The target is an Ig domain-containing protein from the Rhizobium/Agrobacterium group.

Target sequence: MTPFAVTYGGNRFAWSTRESVLVMPDVAGGSGRYVYALATATPLPAGLSFNSATGVFSGHVQVAGDFQFSILVWDSATGAMTTAVARIVVVK

Starting nanobody, numbered sequentially along the chain: EVQLVESGGGLVQAGESLRLSCAASGSIAGALFAGWYRQPPGKQREGVAAILGVDVIDYAESVKGRFAISKANAKNTVYLQMNSLRPEDTAVYYCKVYLGGITYWGQGTQVTVSS

This is the structural model for those sequences.
Amino acid sequence: MTPFAVTYGGNRFAWSTRESVLVMPDVAGGSGRYVYALATATPLPAGLSFNSATGVFSGHVQVAGDFQFSILVWDSATGAMTTAVARIVVVK
Amino acid sequence: EVQLVESGGGLVQAGESLRLSCAASGSIAGALFAGWYRQPPGKQREGVAAILGVDVIDYAESVKGRFAISKANAKNTVYLQMNSLRPEDTAVYYCKVYLGGITYWGQGTQVTVSS
């Protein structure tokens, strides 16, 4: 049984409070059909959204910060499950 | 440590319904994953239905529209409602919970659907 892998490491290091964030996962292996869920109860900062079908973080984050999120990912065709971390740095 | 016990399996005819229960020995309210898997005769275990995080639900394509997963945190129980059963749904059904960084599996319950 070969697990699949998800990373957010291919995104820009830092974002401005004046621009929209777009942070996407890279996926290797698996069936190509995944569902994503945030592994934390902590709310996203204002202006940031997360799409459970694509794993994409997007939006206009109006507060500076160094945000880190854990993401649970499930491949419904194989039943495999993995976790990933996304780091989103926003500066004035 | 959490123990998971599945129940509700049995022998039914095609088109009938069954409801599986997965009773946990402790709280599953904080589980990041609660789901059902099945292993058909002579095949590898495959995913069936899952609840990820608080409210993200997904199903295997072969069961969409027929099966429904739910979690009752007050009862520490995960359910699988299986409607319009088909012979190809015949399998041992397993419950899985991911909680506190640890994966827990039940021992399974047999579902047999005759034509």
């Amino acid at each position: 049984m070969t697990p699949f892998a998800v990373t957010y490491g291919g995104n820009r290091f830092a974002w401005s409070t004046r621009e929209s964030v777009l942070v996407m996962p890279d996926v290797a292996g698996g069936s190509g059909r995944y569902v994503y869920a945030l592994a934390t109860a902590t709310p996203l900062p204002a202006g940031l959204s997360f799409n459970s079908a694509t794993g994409v973080f997007s939006g206009h984050v109006q507060v500076a910060g160094d945000f880190q999120f854990s993401i649970l990912v499930w491949d419904s065709a194989t039943g495999a499950m993995t976790t990933a971390v996304a780091r989103i740095v926003v500066v004035k | 440590e959490v123990q998971l016990v599945e129940s509700g399996g049995g022998l039914v005819q095609a088109g009938e319904s069954l409801r599986l229960s997965c009773a946990a020995s402790g709280s599953i309210a904080g589980a990041l994953f609660a789901g059902w898997y099945r292993q058909p005769p002579g095949k590898q275990r495959e995913g069936v239905a899952a609840i990820l995080g608080v409210d993200v639900i997904d199903y295997a394509e072969s069961v969409k529209g027929r099966f429904a997963i739910s979690k009752a945190n007050a009862k520490n129980t995960v359910y699988l409602q299986m409607n319009s059963l088909r012979p190809e749904d015949t399998a041992v059904y397993y419950c899985k919970v991911y909680l506190g960084g640890i994966t827990y599996w039940g021992q399974g319950t047999q579902v047999t659907v005759s034509s």

Every structure and outcome here comes from prediction, and none has been measured.

## Step 1: G30 and I102

The starting nanobody is the first template. It receives G30->N in CDR1 and I102->V in CDR3, where neither original residue holds a steady contact with the target. The pair is predicted to be harmless but no improvement, so the template stays. N30 and V102 make no lasting contact either, which probably explains the indifference.

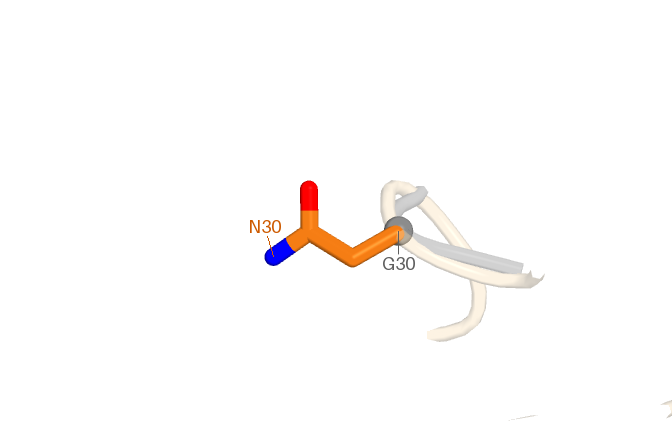
G30->N in close-up, with the old side chain gray and the new one orange; target residues, blue in these views, are too distant to be drawn. In every panel, a dashed line is a polar contact in that particular model; some don't hold up in repeat predictions, and the text doesn't count them.

## Step 2: G30 and D58

G30->N now comes with D58->A in CDR2. D58 forms a salt bridge with target R33, hydrogen bonds to S76 and rests against V35 and W74. This combination is computed to be strongly favorable and becomes the template.

A58 gives up both polar interactions and keeps only V35 and W74, while N30 still has no partner. Since G30->N brought no gain in step 1, alanine is the likelier cause. Burying a carboxylate beside these hydrophobic target residues may cost more in lost hydration than the salt bridge repays.

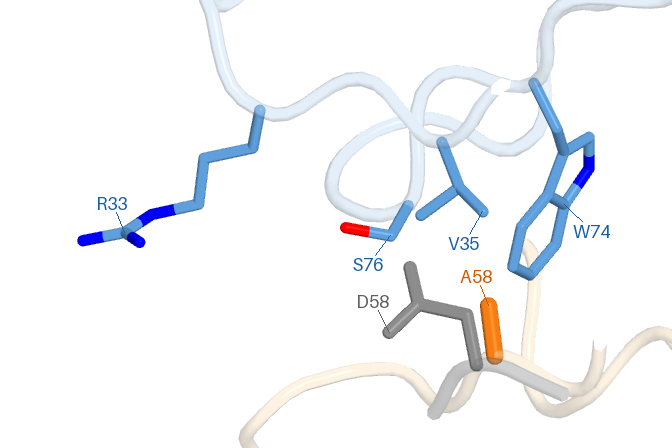
D58->A beside target R33, V35, W74 and S76.

## Step 3: A58 and K96

A58->F replaces the methyl lying against target V35 and W74, and K96->Y replaces a CDR3 lysine that touches target M81. Together they are predicted to be very harmful, and both are dropped.

F58 meets W74 and S76 but loses V35. Y96 keeps M81 and adds a hydrogen bond to the target's G79 backbone. Elsewhere, binder V54 gains a backbone hydrogen bond to target L38, while binder F33 and L52 lose target L72 and A37, respectively. The two rings may be forcing the interface to shift.

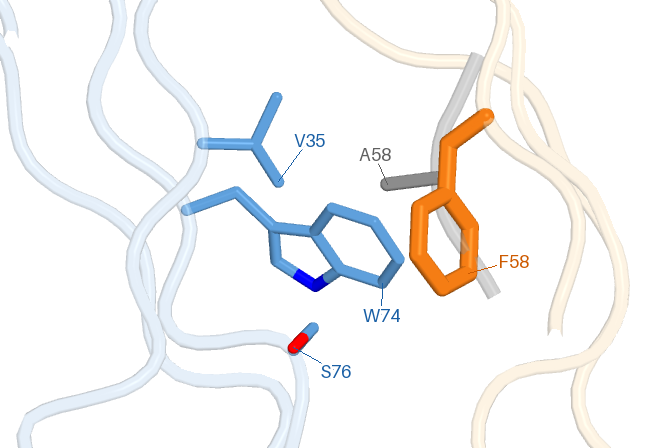
A58->F with target V35, W74 and S76.

## Step 4: L32 and A58

L32->P changes a CDR1 residue resting on target A39, and A58->D restores the aspartate next to target V35 and W74. The result is computed to be highly unfavorable, leaving the template unchanged.

P32 still touches A39, and D58 recovers its bonds to target R33 and S76. The loss fits the idea that aspartate is costly here, although proline could also strain CDR1.

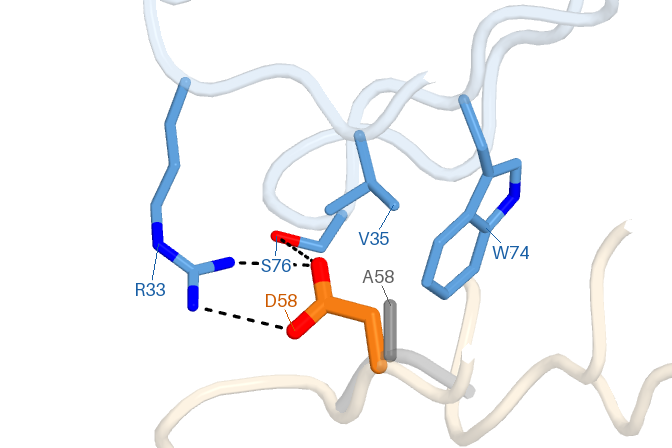
A58->D among target R33, V35, W74 and S76.

## Step 5: L32 and F33

L32->P, at the contact with target A39, is paired with F33->W. Binder F33 lies on a hydrophobic patch formed by target L72, W74 and M81. These substitutions are predicted to be severely harmful and are discarded.

The nanobody cannot be placed on the target with confidence, so there are no new contacts to interpret. A stiffened loop, an oversized ring or both could be responsible.

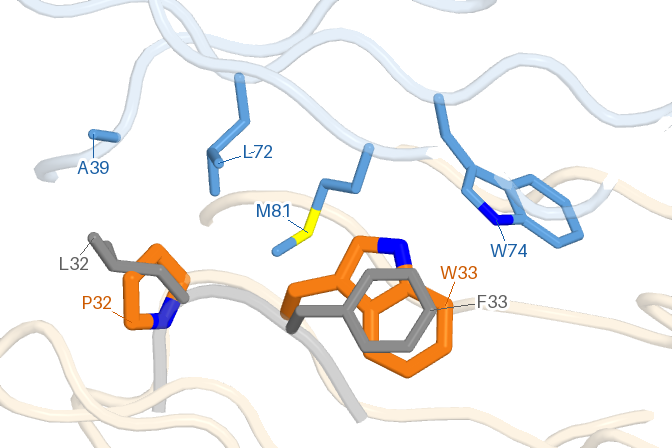
F33->W and L32->P with target A39, L72, W74 and M81.

## Step 6: F33 and A58

F33->G removes the binder's ring from target L72, W74 and M81, and A58->G removes its methyl from V35 and W74. The double glycine is computed to be unfavorable and is not kept.

G33 has no persistent contact, G58 only grazes its two neighbors, and binder L52 loses target L72. Less hydrophobic surface is probably covered, and the loops may be more flexible too.

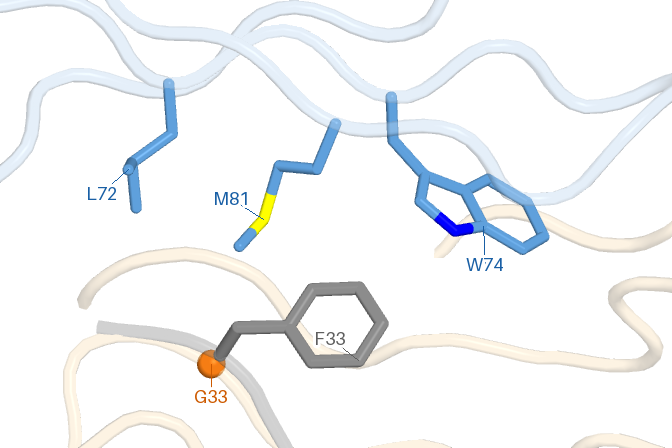
F33->G over target L72, W74 and M81.

## Step 7: F33 and V54

F33->L puts an aliphatic side chain in place of the ring on target L72, W74 and M81. V54->R changes a CDR2 residue with no stable target contact. The pair is predicted to be helpful, and both enter the template.

L33 keeps W74 and M81 but not L72, binder L52 loses target A37, and R54 finds no steady partner. The contacts do not explain the gain, and neither substitution can be credited alone.

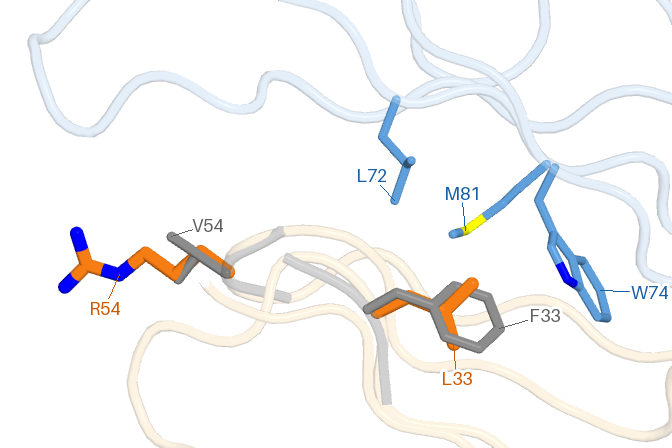
F33->L and V54->R, with target L72, W74 and M81.

## Step 8: A50 and Y59

Both substitutions are in CDR2: A50->L, where alanine sits against target W74, and Y59->V, where tyrosine brushes W74 and S76. A strongly unfavorable result is computed, so the template stands.

No reliable binding geometry emerges. Leucine may not fit in the space alanine occupies against the tryptophan, though the change at binder position 59 could contribute.

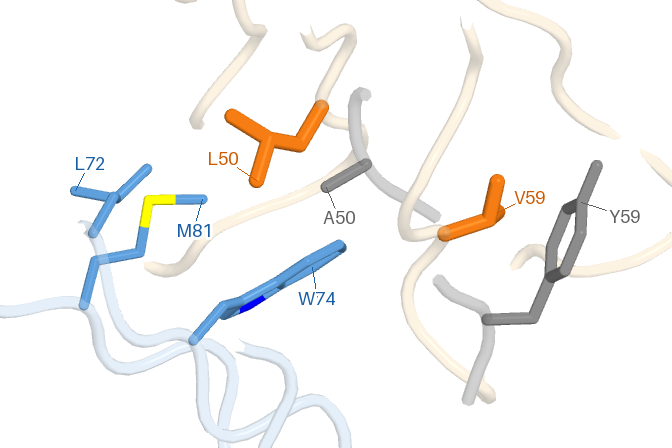
A50->L and Y59->V, with target L72, W74 and M81.

## Step 9: A58 and T103

A58->D again alters the contact with target V35 and W74, this time alongside T103->S, at a CDR3 residue that just reaches target M81. The pair is predicted to do great harm and is set aside.

S103 remains marginal, and D58 again bonds to target R33 and S76. Binder Y98 gains target L72, while binder K96 loses M81. With such a mild companion substitution, this strengthens the inference that the aspartate is a liability despite its salt bridge.

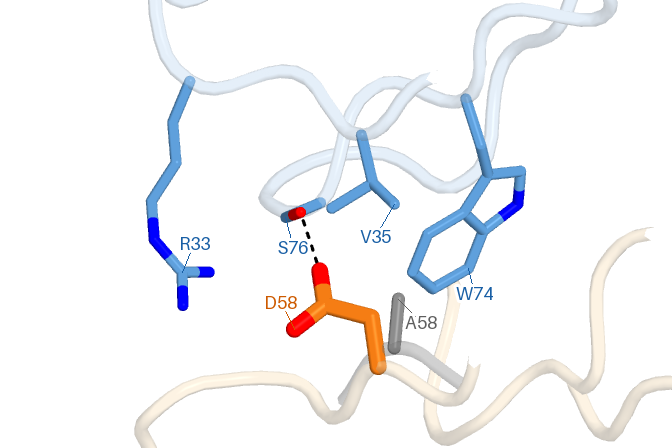
A58->D facing target R33, V35, W74 and S76.

## Step 10: L32 and L33

L32->I changes the branching of the side chain on target A39, and L33->F returns the ring to a position touching target W74 and M81. The change is predicted to be harmless, with no real gain, and the template remains that of step 7.

I32 keeps A39, F33 regains L72, and binder L52 trades target V35 for A37. These hydrophobic arrangements appear roughly equivalent, which hints that R54 mattered more than L33 in step 7.

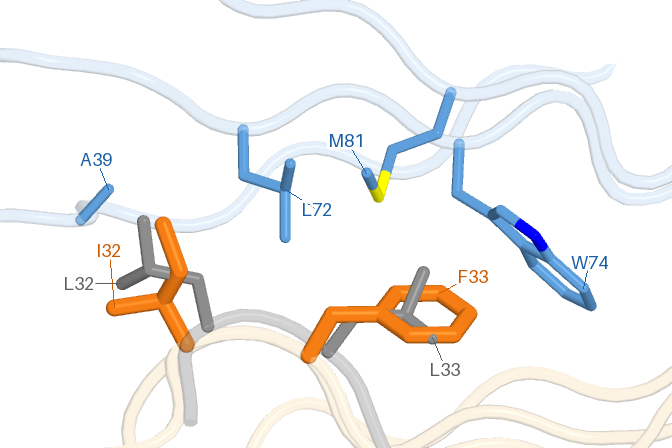
L33->F and L32->I against target A39, L72, W74 and M81.

## Step 11: L32 and L33

L32->D places a charge where leucine rests on target A39, and L33->F again changes the contact with target W74 and M81. This version is computed to be favorable and becomes the template.

D32 touches target A39 and L72 and hydrogen bonds to both the side chain and backbone of T40. The backbone of binder A31 also bonds to T40. F33 holds W74 and M81, and binder L52 exchanges target V35 for A37 and V73. Only position 32 differs from step 10, so the advantage belongs to aspartate, probably because it anchors CDR1 to the target's T40 loop.

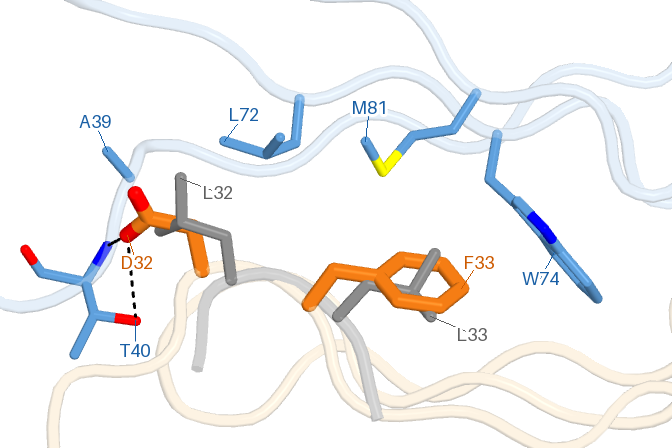
L32->D and L33->F with target A39, T40, L72, W74 and M81.

## Step 12: F33 and A50

F33->Y adds a hydroxyl to the ring on target W74 and M81, while A50->G deletes another binder contact with W74. The pair is predicted to be harmful, and neither substitution is carried forward.

Y33 retains only M81, and G50 has no steady contact. Binder L52 also loses target L72 and V73, and binder Y98 loses T83. Releasing W74 at two points plausibly loosens the surrounding packing.

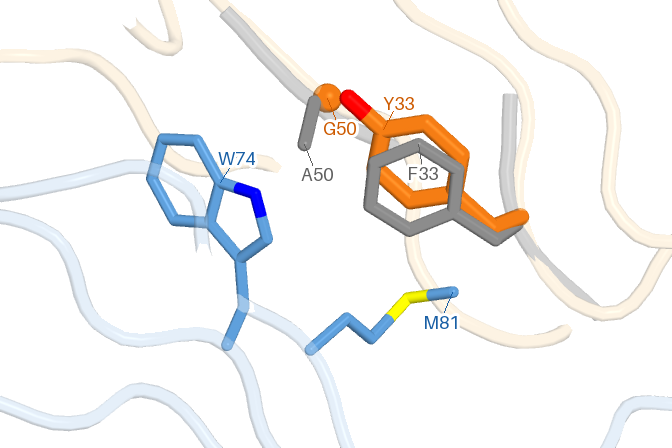
F33->Y and A50->G near target W74 and M81.

## Step 13: Y59 and Y98

Two binder tyrosines change, through Y59->I and Y98->I. Y59 only skims target W74 and S76, whereas Y98 in CDR3 spans L72, M81 and T83. The outcome is computed to be unfavorable, and the template keeps both tyrosines.

I59 grazes only S76, I98 holds only M81, and binder L52 loses target V73. The shorter reach at position 98 seems the likelier cause, though it is not isolated.

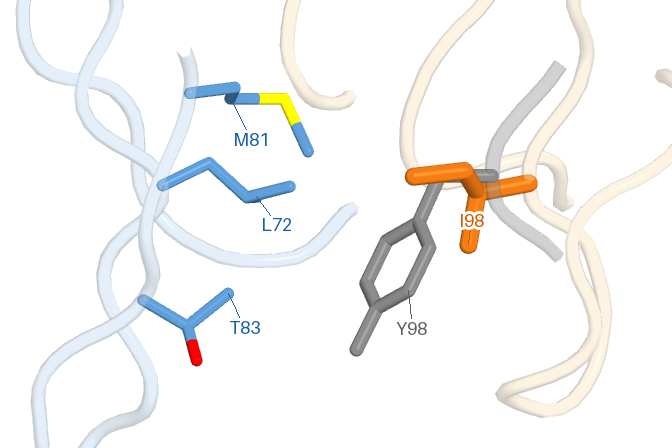
Y98->I with target L72, M81 and T83.

## Step 14: V56 and A58

V56->F enlarges a CDR2 residue touching target A37 and S52, and A58->I enlarges the one on V35 and W74. Their predicted effect is very harmful, so both are dropped.

F56 leaves its former partners for V35, which I58 also touches along with W74. The binder's framework Y37 loses its hydrogen bond to W74, and binder L52 loses target L72 and V73. The added bulk probably props CDR2 away from the target's strands.

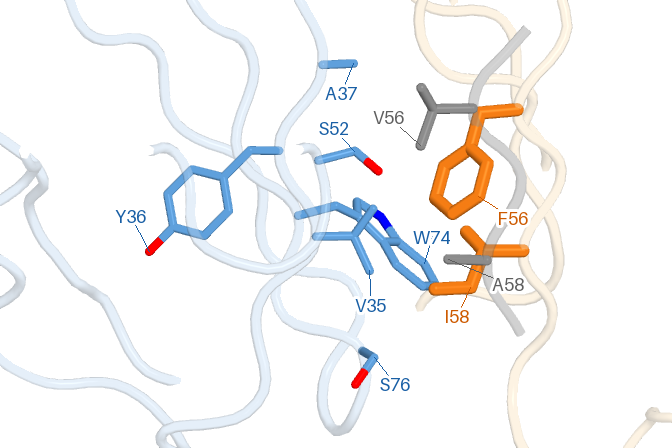
V56->F and A58->I beside target V35, Y36, A37, S52, W74 and S76.

## Step 15: Y59 and Y98

Y59->H and Y98->H replace the tyrosine at the fringe of target W74 and S76 and the one covering L72, M81 and T83. The histidine pair is computed to be unfavorable and is not adopted.

H59 keeps the same faint contacts, but H98 reaches only M81, and binder G53 loses its backbone hydrogen bond to target T40. Like isoleucine, histidine seems too small to cover the surface that Y98 does.

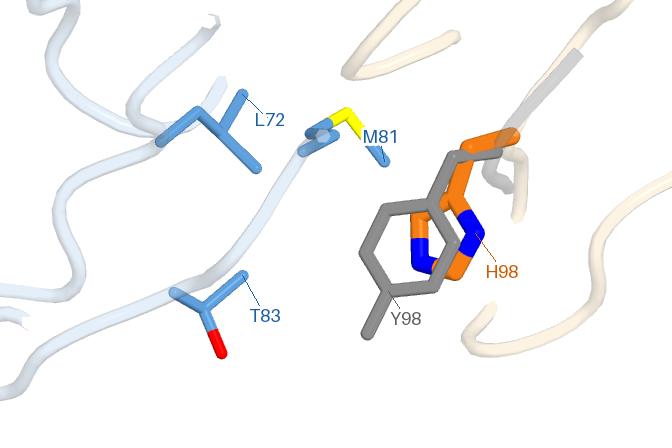
Y98->H next to target L72, M81 and T83.

## Step 16: F33 and A58

F33->L alters the binder's contact with target W74 and M81, and A58->M lengthens the side chain on V35 and W74. A large harmful effect is predicted, and the template is retained.

L33 keeps both partners, M58 adds target S76, and binder R54 reaches T40, but binder L52 loses L72 and V73. Leucine at 33 was tolerated earlier, so suspicion falls on methionine. Even a flexible side chain may be too large at 58.

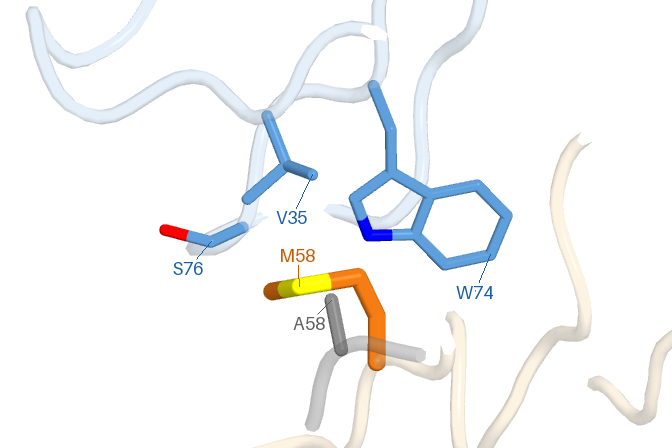
A58->M with target V35, W74 and S76.

## Step 17: F33 and L52

F33->P replaces the ring on target W74 and M81. L52->A shortens the CDR2 leucine that contacts target A37, L72, V73 and W74. This pair is computed to be deeply unfavorable and is discarded.

The prediction no longer settles on a trustworthy complex. Removing two central hydrophobic side chains probably leaves too little to hold the nanobody in place, and proline may also distort CDR1.

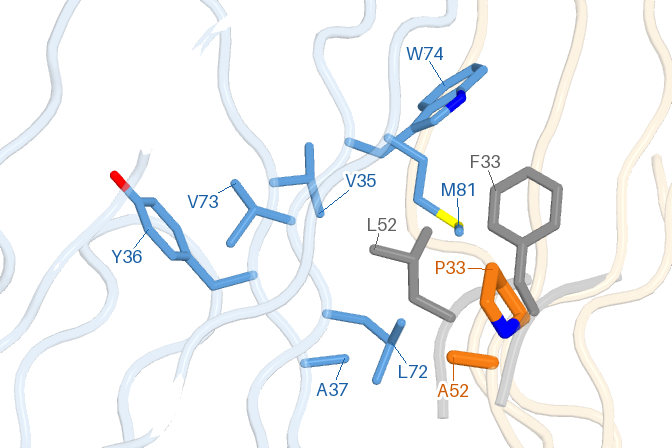
L52->A and F33->P, laid onto the earlier design's pose, with target V35, A37, L72, V73, W74 and M81.

## What this target wants

The best design is the template from step 11, carrying G30->N, L32->D, V54->R and D58->A, with F33 restored. It is predicted to be far better than the starting nanobody, and its interface is modelled with confidence.

Final sequence: EVQLVESGGGLVQAGESLRLSCAASGSIANADFAGWYRQPPGKQREGVAAILGRDVIAYAESVKGRFAISKANAKNTVYLQMNSLRPEDTAVYYCKVYLGGITYWGQGTQVTVSS

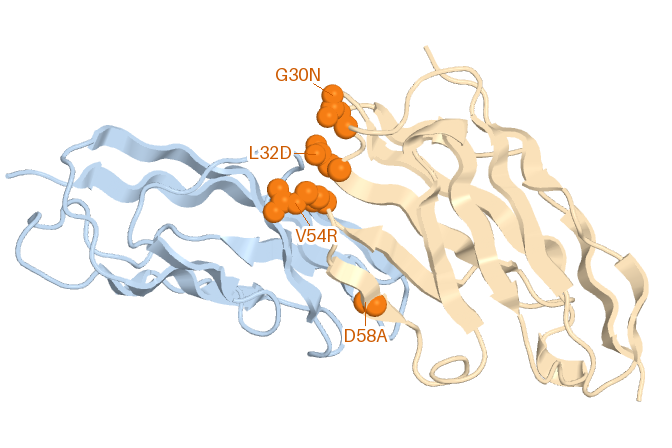
The final complex, with the target pale blue, the binder pale orange and the side chains that differ from the start as orange spheres.

The predictions favor close hydrophobic coverage of target W74 and its neighbors L72 and M81. On the binder, that means phenylalanine or leucine at 33, leucine at 52 and a large ring such as tyrosine at 98. Small nonpolar residues complete the fit: A50 against target W74, V56 against A37 and S52, and A58 against V35 and W74. Most of these preferences are inferred from paired substitutions.

Polar contacts hold the edges. Aspartate is favored at binder position 32, where it joins the backbones of A31 and G53 in bonding to target T40. In the framework, Y37 hydrogen bonds to target W74 and the G79 backbone, and G47 makes a backbone bond with T78. Binder N30 and R54 have no steady contacts, and their roles remain uncertain.

The predictions argue against proline at binder positions 32 and 33, extra bulk at 50, 56 or 58, and trimming away the side chains that cover the hydrophobic patch. They disfavor aspartate at 58 even with its salt bridge to target R33, and a simple methyl group fares best among the side chains tried there.